# Designing a minibinder against a Kineosporia ATP-binding protein

The target is an ATP-binding protein from Kineosporia, a genus of soil bacteria; the sequence below may be only one domain of it.

Target sequence: MKDIPSRIPRHPHGLWTLADLAELAPVREQLGGLCRREPPVVLPPDSPVMAEPRRRVELVCTELVGNALRHGRPPVRVELASTATHWLITVQDAAPQEHPVLGSPVAEQIGGRGLAIVLALSSQAGWYVEGPSKTVWAEIPDLPPEELLRRLKLSSA

The binder is a 64-residue minibinder that pairs two β-strands with a helix.

Starting binder sequence: MKKLKKFTAIIKLTRKLLDNYFTVELIIITDEPKEKVIKSFKKVVKELKEYFDEVEIEKIVVEN

Predicted starting complex, target first:
């Protein structure tokens, strides 16, 4: 198995395989339910719902997996993992086509709104191609950076 | 023949009306030429400008 770009050891939580968009909502719910810490992440009082890591992870999951199902080739494999301070979503499509998926950017496949959401909620995101498959991933911090938290508080007003 | 390289773009995203910004690292791992990777980063920036007031690549780091 190839190393994830950050190379930080990761704690796996779940792996799902999806064939179509109808499976996205239940997988997202299961994945979100696994975004728990012991002890729980402490957020400032009156933090908006989107400051919670679970909700940000769920939204990034929706954008990455939805994109792979719409524009990639099933089956789509999704992994949730974590480090001490971040959640990692990894999405891989299987592309049995003969033409290579090389240098194809996340931007062309996700679309601008989805890409904006993923990058706004992630500390890192990226992609790579390995043989006939393409992998897209995002790292989402437990605690939103101060700049993001300020933005989320204003949006919830 | 070519080895995989890691290209990291450090991207600053600004919303002027909220007087805030943040950064994110966008990473591409590929054996493609650097100029093609930079073109991909510029495409991302162009699309993000529809959603953010300013989008700027602050730095590109290349690692073997």
């Amino acid at each position: 198995m190839k190393d994830i770009p950050s190379r930080i050891p990761r704690h796996p939580h779940g792996l799902w395989t999806l064939a179509d968009l109808a499976e996205l909502a239940p997988v997202r719910e299961q994945l979100g339910g696994l975004c728990r810490r012991e002890p729980p992440v402490v957020l400032p009082p009156d933090s908006p719902v989107m400051a919670e890591p679970r909700r940000r992870v769920e939204l990034v999951c929706t954008e990455l997996v939805g994109n792979a199902l719409r524009h990639g080739r099933p089956p789509v494999r999704v992994e949730l993992a974590s480090t001490a301070t971040h959640w990692l979503i990894t999405v891989q499509d299987a592309a049995p086509q003969e033409h290579p998926v090389l240098g194809s950017p996340v931007a062309e496949q996700i679309g601008g709104r989805g890409l904006a959401i993923v990058l706004a909620l992630s500390s890192q995101a990226g992609w790579y191609v390995e043989g006939p498959s393409k992998t897209v991933w995002a790292e989402i911090p437990d605690l939103p950076p101060e700049e993001l938290l300020r933005r989320l508080k204003l949006s919830s007003a | 023949m070519k080895k995989l390289k890691k290209f990291t773009a450090i991207i600053k995203l600004t919303r002027k009306l909220l007087d805030n910004y943040f950064t994110v690292e966008l990473i591409i791992i590929t054996d493609e030429p650097k100029e093609k990777v930079i073109k991909s980063f510029k495409k991302v920036v162009k699309e993000l400008k529809e959603y953010f007031d300013e989008v700027e690549i602050e730095k590109i780091v290349v690692e073997n």

The site on the target centres on an exposed strand, Ser123 to Val129. Beside it runs a helix offering Leu115, Ala116, Leu119 and Ala120, a mostly greasy surface. Trp127 and Trp137 add broad aromatic faces, while Glu147 and Arg151 bring charge to one edge. Loops around His99 and Leu102, and the target's first few residues, complete the surroundings.

The starting binder lays its second strand along the target strand, so that backbone pairs with backbone, and rests its helix near the target's helix. All structures and binding effects here are calculated; no experiment has tested them.

Each round mutates the current lead. Mutations that improve the prediction are carried forward; otherwise the lead stays as it is.

## Round 1: Glu25 to Thr

Glu25 sits on the binder's second strand. Its backbone pairs with target Ser123 and Ala125, and the residue also hydrogen-bonds to Gln124 and packs against it. The mutation replaces a long acidic side chain with a short, neutral one.

The modelled interface deteriorates, and Glu25 stays. The model finds no reliable placement for the variant, so there are no new contacts to explain the loss.

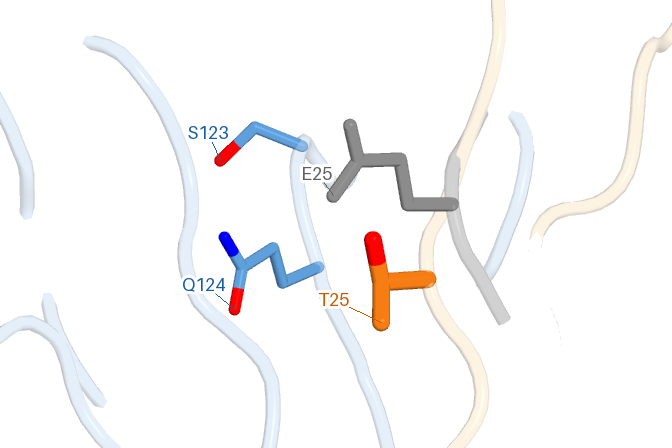
Binder Glu25 to Thr beside target Ser123 and Gln124, with the old side chain in gray, the new one in orange and the target's residues in blue. Here and below, any dashes link polar atoms that lie close in one sampled model; the text follows the consensus of the predictions, so the two can differ.

## Round 2: Leu48 to Glu

Leu48 lies on the binder's helix, packed against target Ala116 and Leu119. Glutamate is similar in length but carries a negative charge.

The modelled interface deteriorates severely, so Leu48 is kept. No dependable pose emerges. A likely reason is that a charge is poorly suited to a spot lined by nonpolar alanine and leucine.

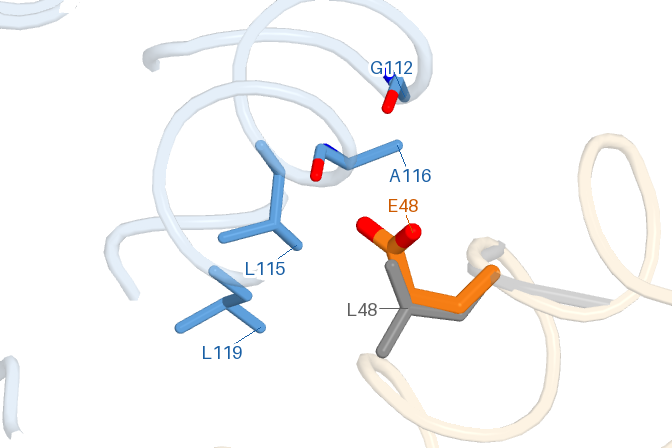
Binder Leu48 to Glu near target Gly112, Leu115, Ala116 and Leu119, with the variant laid onto the earlier design's pose.

## Round 3: Leu13 to Ala, Phe22 to Ile and Glu25 to Arg

Leu13, on the first strand, only grazes target Leu119. Phe22, on the second, packs against Ala120 and Arg151. Glu25 has the strand pairing and Gln124 contacts described in round 1. Two side chains shrink and one reverses its charge.

Together, these mutations make the modelled interface deteriorate, and none is carried forward. The variant's pose is too uncertain to read, and the trio cannot show which change does the harm.

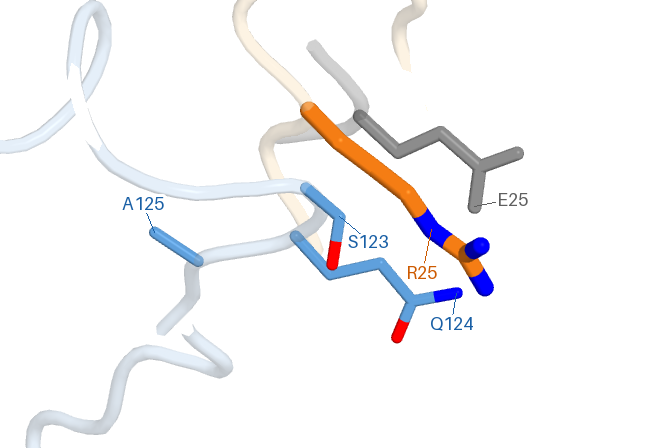
Binder Glu25 to Arg near target Ser123, Gln124 and Ala125, with the variant laid onto the earlier design's pose.

## Round 4: Asn20 to Ile and Val44 to Ile

Asn20, on the second strand, just reaches target Glu147 and Arg150. Val44, on the helix, packs against Ala107 and Leu115. Both become isoleucine.

The modelled interface improves, and both mutations join the current lead. Ile20 now packs against Glu147, Arg150 and Arg151, while Ile44 covers Leu115 and Trp127. Larger nonpolar side chains probably bury more surface, though the pair cannot reveal how much each contributes.

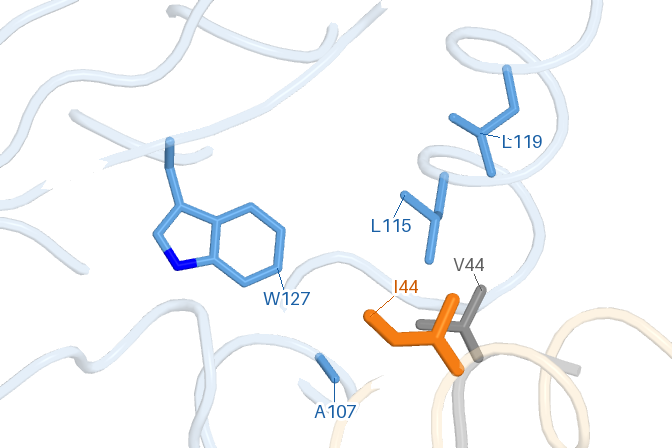
Binder Val44 to Ile near target Ala107, Leu115, Leu119 and Trp127.

## Round 5: Thr30 to Asn

Thr30 is on the second strand but makes no lasting contact with the target. Asparagine is also polar, with an amide in place of the hydroxyl and methyl groups.

The modelled interface deteriorates severely, and Thr30 remains. The variant has no trustworthy pose, and since the original residue touches nothing on the target, the contacts leave this large effect unexplained.

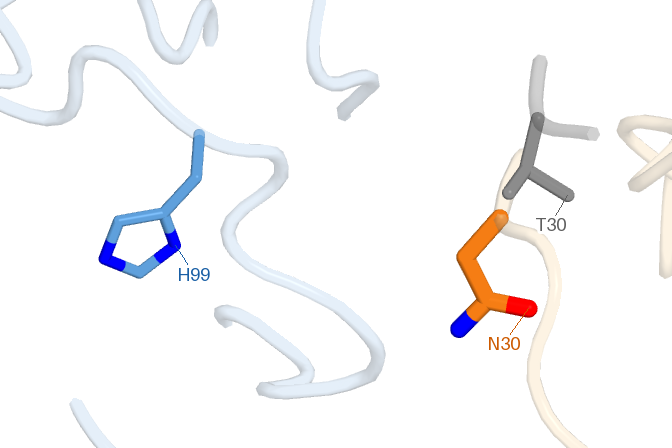
Binder Thr30 to Asn, with target His99 drawn nearby.

## Round 6: Leu26 to Tyr

Leu26, on the second strand, packs against target Trp127. Tyrosine brings an aromatic ring and a hydroxyl group, and is considerably bulkier.

The modelled interface deteriorates severely, leaving Leu26 in place. Again the model cannot settle the variant confidently. Tyrosine's extra size may be more than this closely packed position can take.

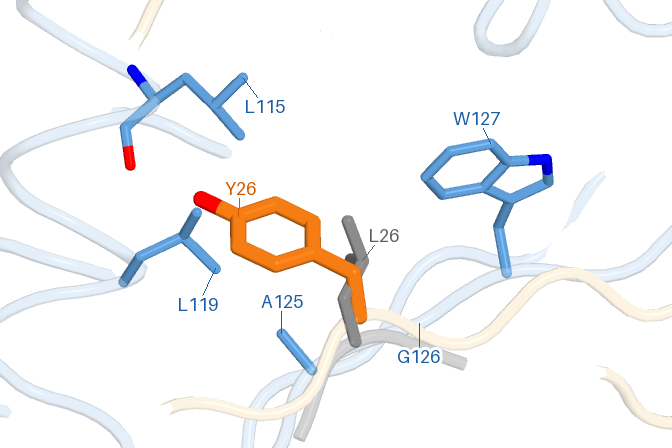
Binder Leu26 to Tyr near target Leu115, Leu119, Ala125, Gly126 and Trp127, with the variant laid onto the earlier design's pose.

## Round 7: Tyr21 to Lys and Val24 to Tyr

Tyr21 has no stable partner on the target. Val24, on the same strand, packs against Leu119. The first mutation swaps an aromatic ring for a positive charge; the second turns a small side chain into a large one.

The modelled interface deteriorates severely, and both original residues stay. No pose is firm enough to interpret. Crowding by Tyr24 is a plausible cause, but Lys21 cannot be ruled out as a contributor.

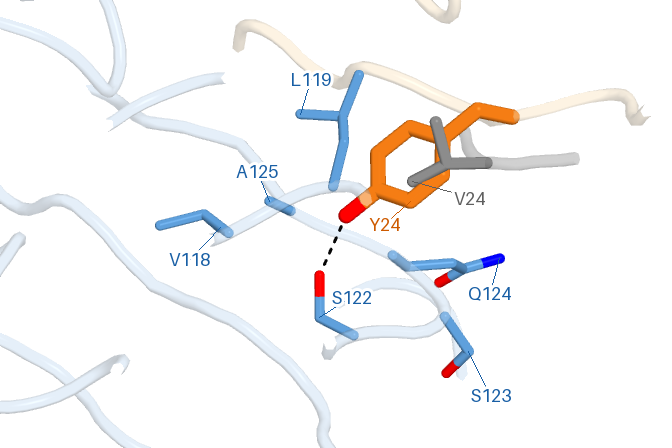
Binder Val24 to Tyr near target Val118, Leu119, Ser122, Ser123, Gln124 and Ala125.

## Round 8: Lys6 to Arg

Lys6, on the first strand, has no settled contact with the target. Arginine keeps the positive charge.

The modelled interface improves, and Arg6 enters the current lead. Its side chain hydrogen-bonds to the backbone of target Pro5 and packs against that residue, despite lying close to the like-charged Arg7. Elsewhere, binder Ile29 gains packing on Trp137, and binder Glu63 forms a salt bridge with Arg7. Arginine can form more hydrogen bonds than lysine, which may explain its firmer hold.

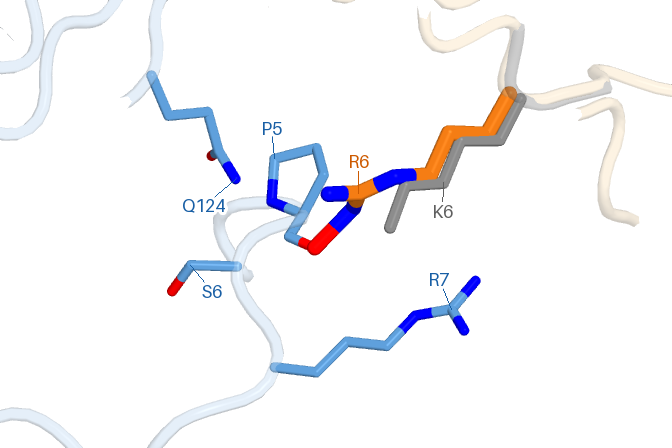
Binder Lys6 to Arg near target Pro5, Ser6, Arg7 and Gln124.

## Round 9: Glu25 to Arg

This mutation, part of the trio in round 3, is now tried alone. Glu25 still pairs with Ser123 and Ala125 and contacts Gln124.

The modelled interface deteriorates, so Glu25 is retained. Arg25 preserves all of those contacts, so they do not account for the result. Farther away, binder Glu32 no longer packs against Leu102, and Glu63 loses its salt bridge with Arg7; these losses may contribute.

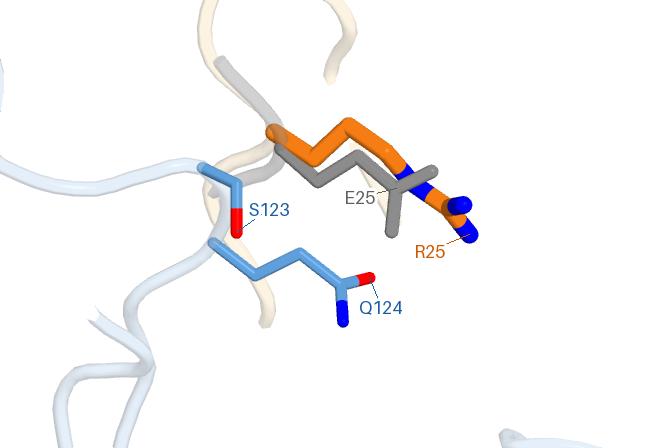
Binder Glu25 to Arg beside target Ser123 and Gln124.

## Round 10: Val24 to Lys

Val24 packs against target Leu119 and Ser123. Lysine is longer and positively charged.

The modelled interface deteriorates, and Val24 stays. Lys24 does find partners: its side chain hydrogen-bonds to the backbone of Leu119, Ala120 and Ser122, and it still packs against Leu119. But Glu32 loses its packing on Leu102, and Ile44 its packing on Trp127. Fitting a long, charged chain here may cost more than the new hydrogen bonds return.

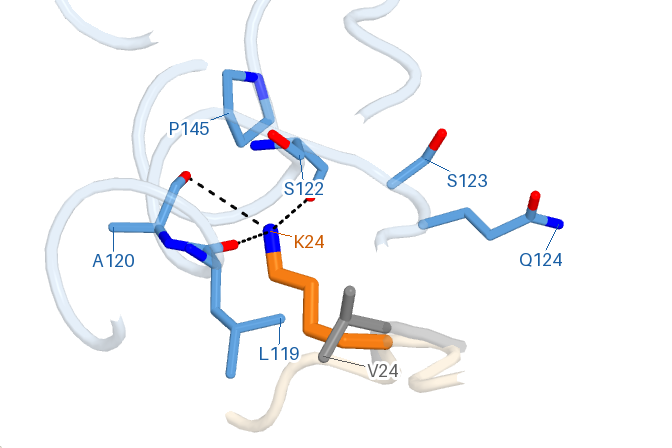
Binder Val24 to Lys near target Leu119, Ala120, Ser122, Ser123, Gln124 and Pro145.

## Round 11: Tyr21 to Leu

Tyr21 now lies at the fringe of the interface, just brushing target Glu147. Leucine is smaller and lacks the hydroxyl group.

The modelled interface is essentially unchanged, so the mutation is not carried forward. Leu21 brushes Glu147 in the same way, while binder Phe52 gains packing on Ala120. With so little contact at stake, the choice of side chain probably matters little.

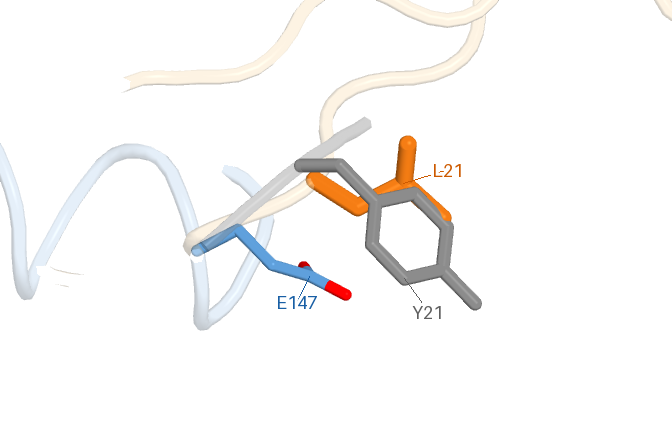
Binder Tyr21 to Leu beside target Glu147.

## Round 12: Glu25 to Asn

Glu25 is tested once more, with its strand pairing and Gln124 contacts intact. Asparagine is shorter and uncharged but still polar.

The modelled interface holds steady, and the current lead keeps Glu25. Asn25 maintains the backbone pairing and the packing on Gln124 but loses the hydrogen bond to it. That bond therefore seems to add little.

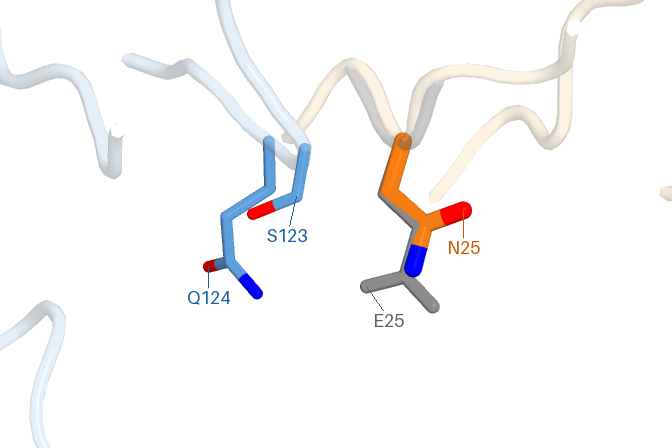
Binder Glu25 to Asn beside target Ser123 and Gln124.

## Round 13: Phe22 to Ile

Phe22 packs against target Ala120 and Arg151. This mutation also appeared in round 3; here it stands alone.

The modelled interface improves, and Ile22 is carried forward. It keeps the packing on Ala120 and gives up Arg151, while binder Leu13 now packs against Leu119. The smaller side chain may give its surroundings room to settle closer.

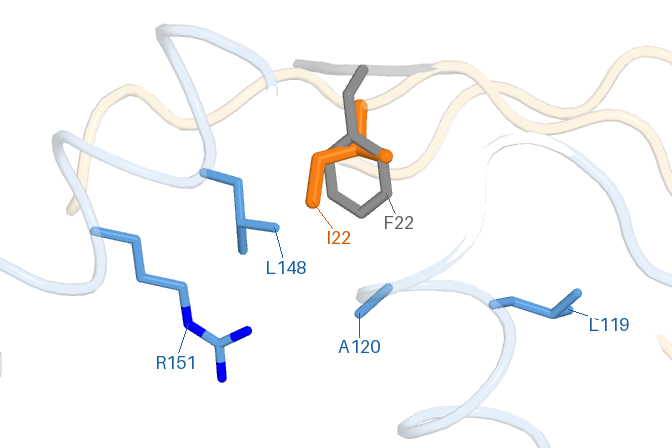
Binder Phe22 to Ile near target Leu119, Ala120, Leu148 and Arg151.

## Round 14: Leu13 to Ala, Val24 to Ser and Ser40 to Leu

Leu13 packs against target Leu119, and Val24 against Leu119 and Ser123. Ser40, on the helix, skims Leu102, Gly103 and Ser104. Two positions become smaller, and the third becomes larger and greasy.

The modelled interface improves, and all three mutations are carried forward. The binder also shifts on the target. Ala13 merely grazes Leu119; Ser24's side chain hydrogen-bonds to the backbone of Leu119 and Ser122 while packing on Leu119; Leu40 packs against His99. Arg6 now hydrogen-bonds to the backbone of Val129, away from Arg7, and Leu18 and Ile20 gain packing on Leu148. In exchange, Ile22 leaves Ala120 and Glu25 stops packing on Gln124. Serine's small, polar side chain seems well suited to position 24, but the gain belongs to the trio.

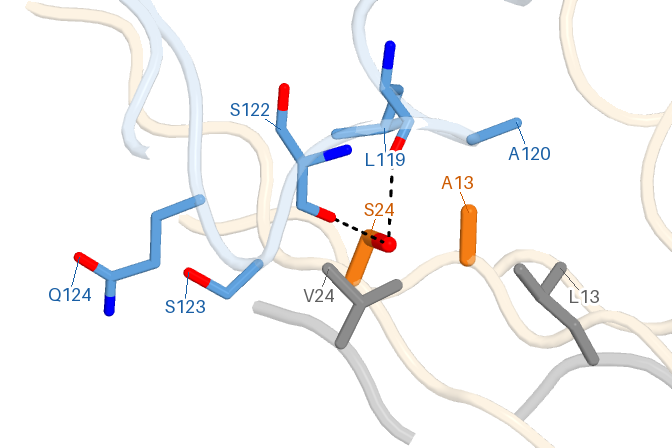
Binder Val24 to Ser and Leu13 to Ala near target Leu119, Ala120, Ser122, Ser123 and Gln124.

## Round 15: Ser24 to Gln, Ile27 to Arg and Leu48 to Trp

Ser24 has the backbone hydrogen bonds just described. Ile27 packs against target Lys2 and Trp137 while its backbone pairs with Ala125 and Trp127. Leu48 packs against Ala116 and Leu119. All three side chains grow.

The modelled interface deteriorates severely, and none of the mutations is kept. The pose is unreliable. Arg27 would bring positive charge towards Lys2, a plausible problem, but the blame cannot be divided among the three.

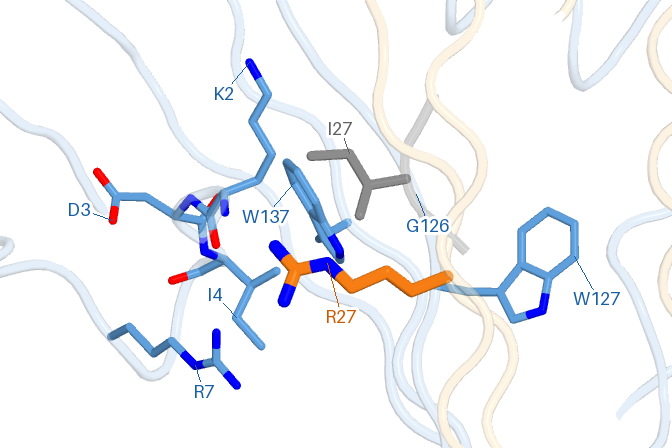
Binder Ile27 to Arg near target Lys2, Asp3, Ile4, Arg7, Gly126, Trp127 and Trp137, with the variant laid onto the earlier design's pose.

## Round 16: Leu17 to Ile

Leu17, on the first strand, packs against target Leu148. Isoleucine has the same size and greasiness in a different shape.

The modelled interface barely changes, and Leu17 remains. Ile17 packs against Val49 as well as Leu148, while Glu32 loses a hydrogen bond to His99. Two such similar side chains would be expected to perform alike.

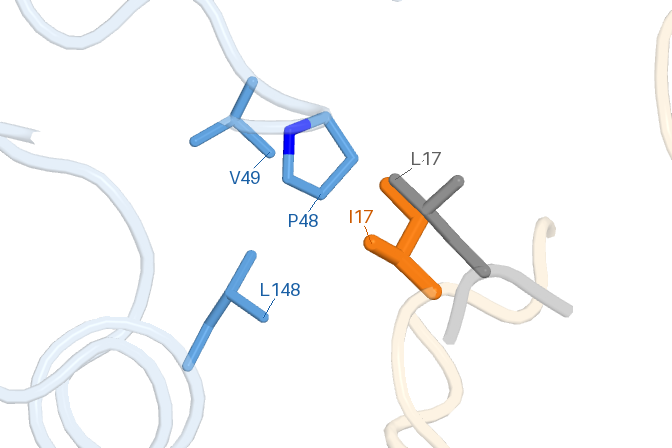
Binder Leu17 to Ile near target Pro48, Val49 and Leu148.

## Round 17: Glu35 to Asp

Glu35, on the helix, has no firm contact with the target. Aspartate is one carbon shorter and equally acidic.

The modelled interface stays level, and Glu35 is kept. Asp35 finds no firm contact either, so a neutral result fits a conservative change away from the target.

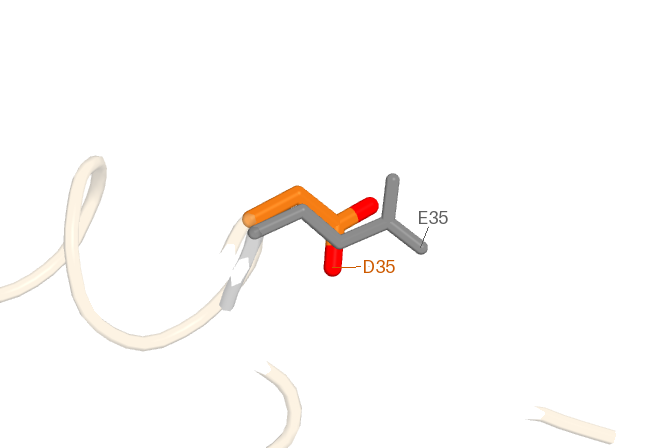
Binder Glu35 to Asp, with no target residue close enough to be drawn.

## Round 18: Leu26 to Lys

Since the shift in round 14, Leu26 packs against target Leu115 and Leu119. Lysine is longer and charged.

The modelled interface deteriorates severely, and Leu26 stays. No confident placement is found. A positive charge is probably a poor match for two leucines.

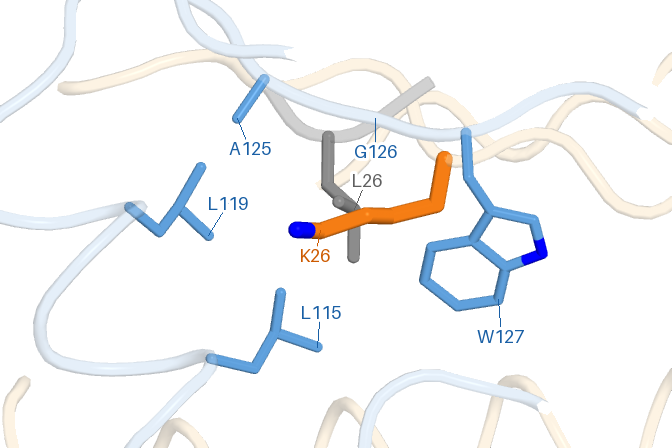
Binder Leu26 to Lys near target Leu115, Leu119, Ala125, Gly126 and Trp127, with the variant laid onto the earlier design's pose.

## The design that leads at the end

The best design overall is the one from round 14. It differs from the start by Lys6 to Arg, Leu13 to Ala, Asn20 to Ile, Phe22 to Ile, Val24 to Ser, Ser40 to Leu and Val44 to Ile. Its interface is predicted with confidence and is far better than the starting one by the same calculations.

Final binder sequence: MKKLKRFTAIIKATRKLLDIYITSELIIITDEPKEKVIKLFKKIVKELKEYFDEVEIEKIVVEN

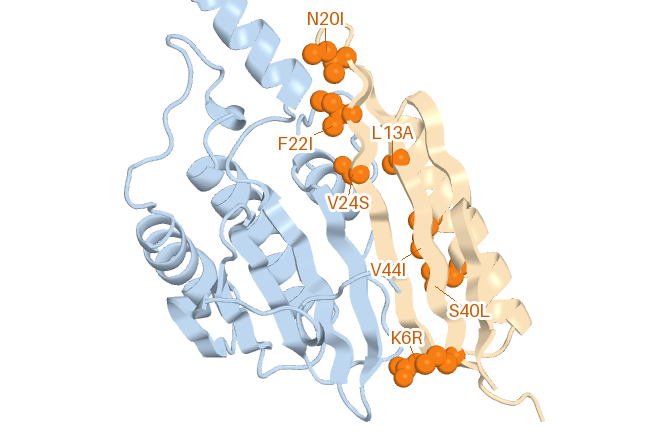
The whole final complex, with the target in pale blue, the binder in pale orange and the side chains that differ from the start as orange spheres.

## What this target wants from a binder

The predictions favor a binder strand whose backbone pairs with target residues 123 to 129, with compact, greasy side chains around it. Position 26 is the clearest case: leucine suits Leu115 and Leu119, while tyrosine and lysine both fare very badly. Position 48 on the helix also calls for leucine against Ala116 and Leu119; glutamate alone is very damaging, and tryptophan fails only in company.

Isoleucine is favored at position 22, where it beats phenylalanine on its own. At 20 and 44 it succeeds as a pair, so the separate contributions stay open. Ile27 is worth keeping beside Lys2 and Trp137, though arginine there was tested only within a losing trio. At 17, leucine and isoleucine serve equally well.

Position 24 favors something small. Serine arrives in a winning trio, lysine alone is worse, and tyrosine and glutamine appear in losing combinations. Lysine's result also warns that extra hydrogen bonds do not guarantee a better interface.

At position 25, glutamate and asparagine are interchangeable, while threonine and arginine are worse. Arginine is the better choice over lysine at position 6, where it can reach the target's backbone. Leucine at 40 and alanine at 13 are supported only as part of their trio.

Above all, avoid placing charge or excess bulk against the leucine-rich helix. Thr30 is best left alone too, even though its contacts do not show why.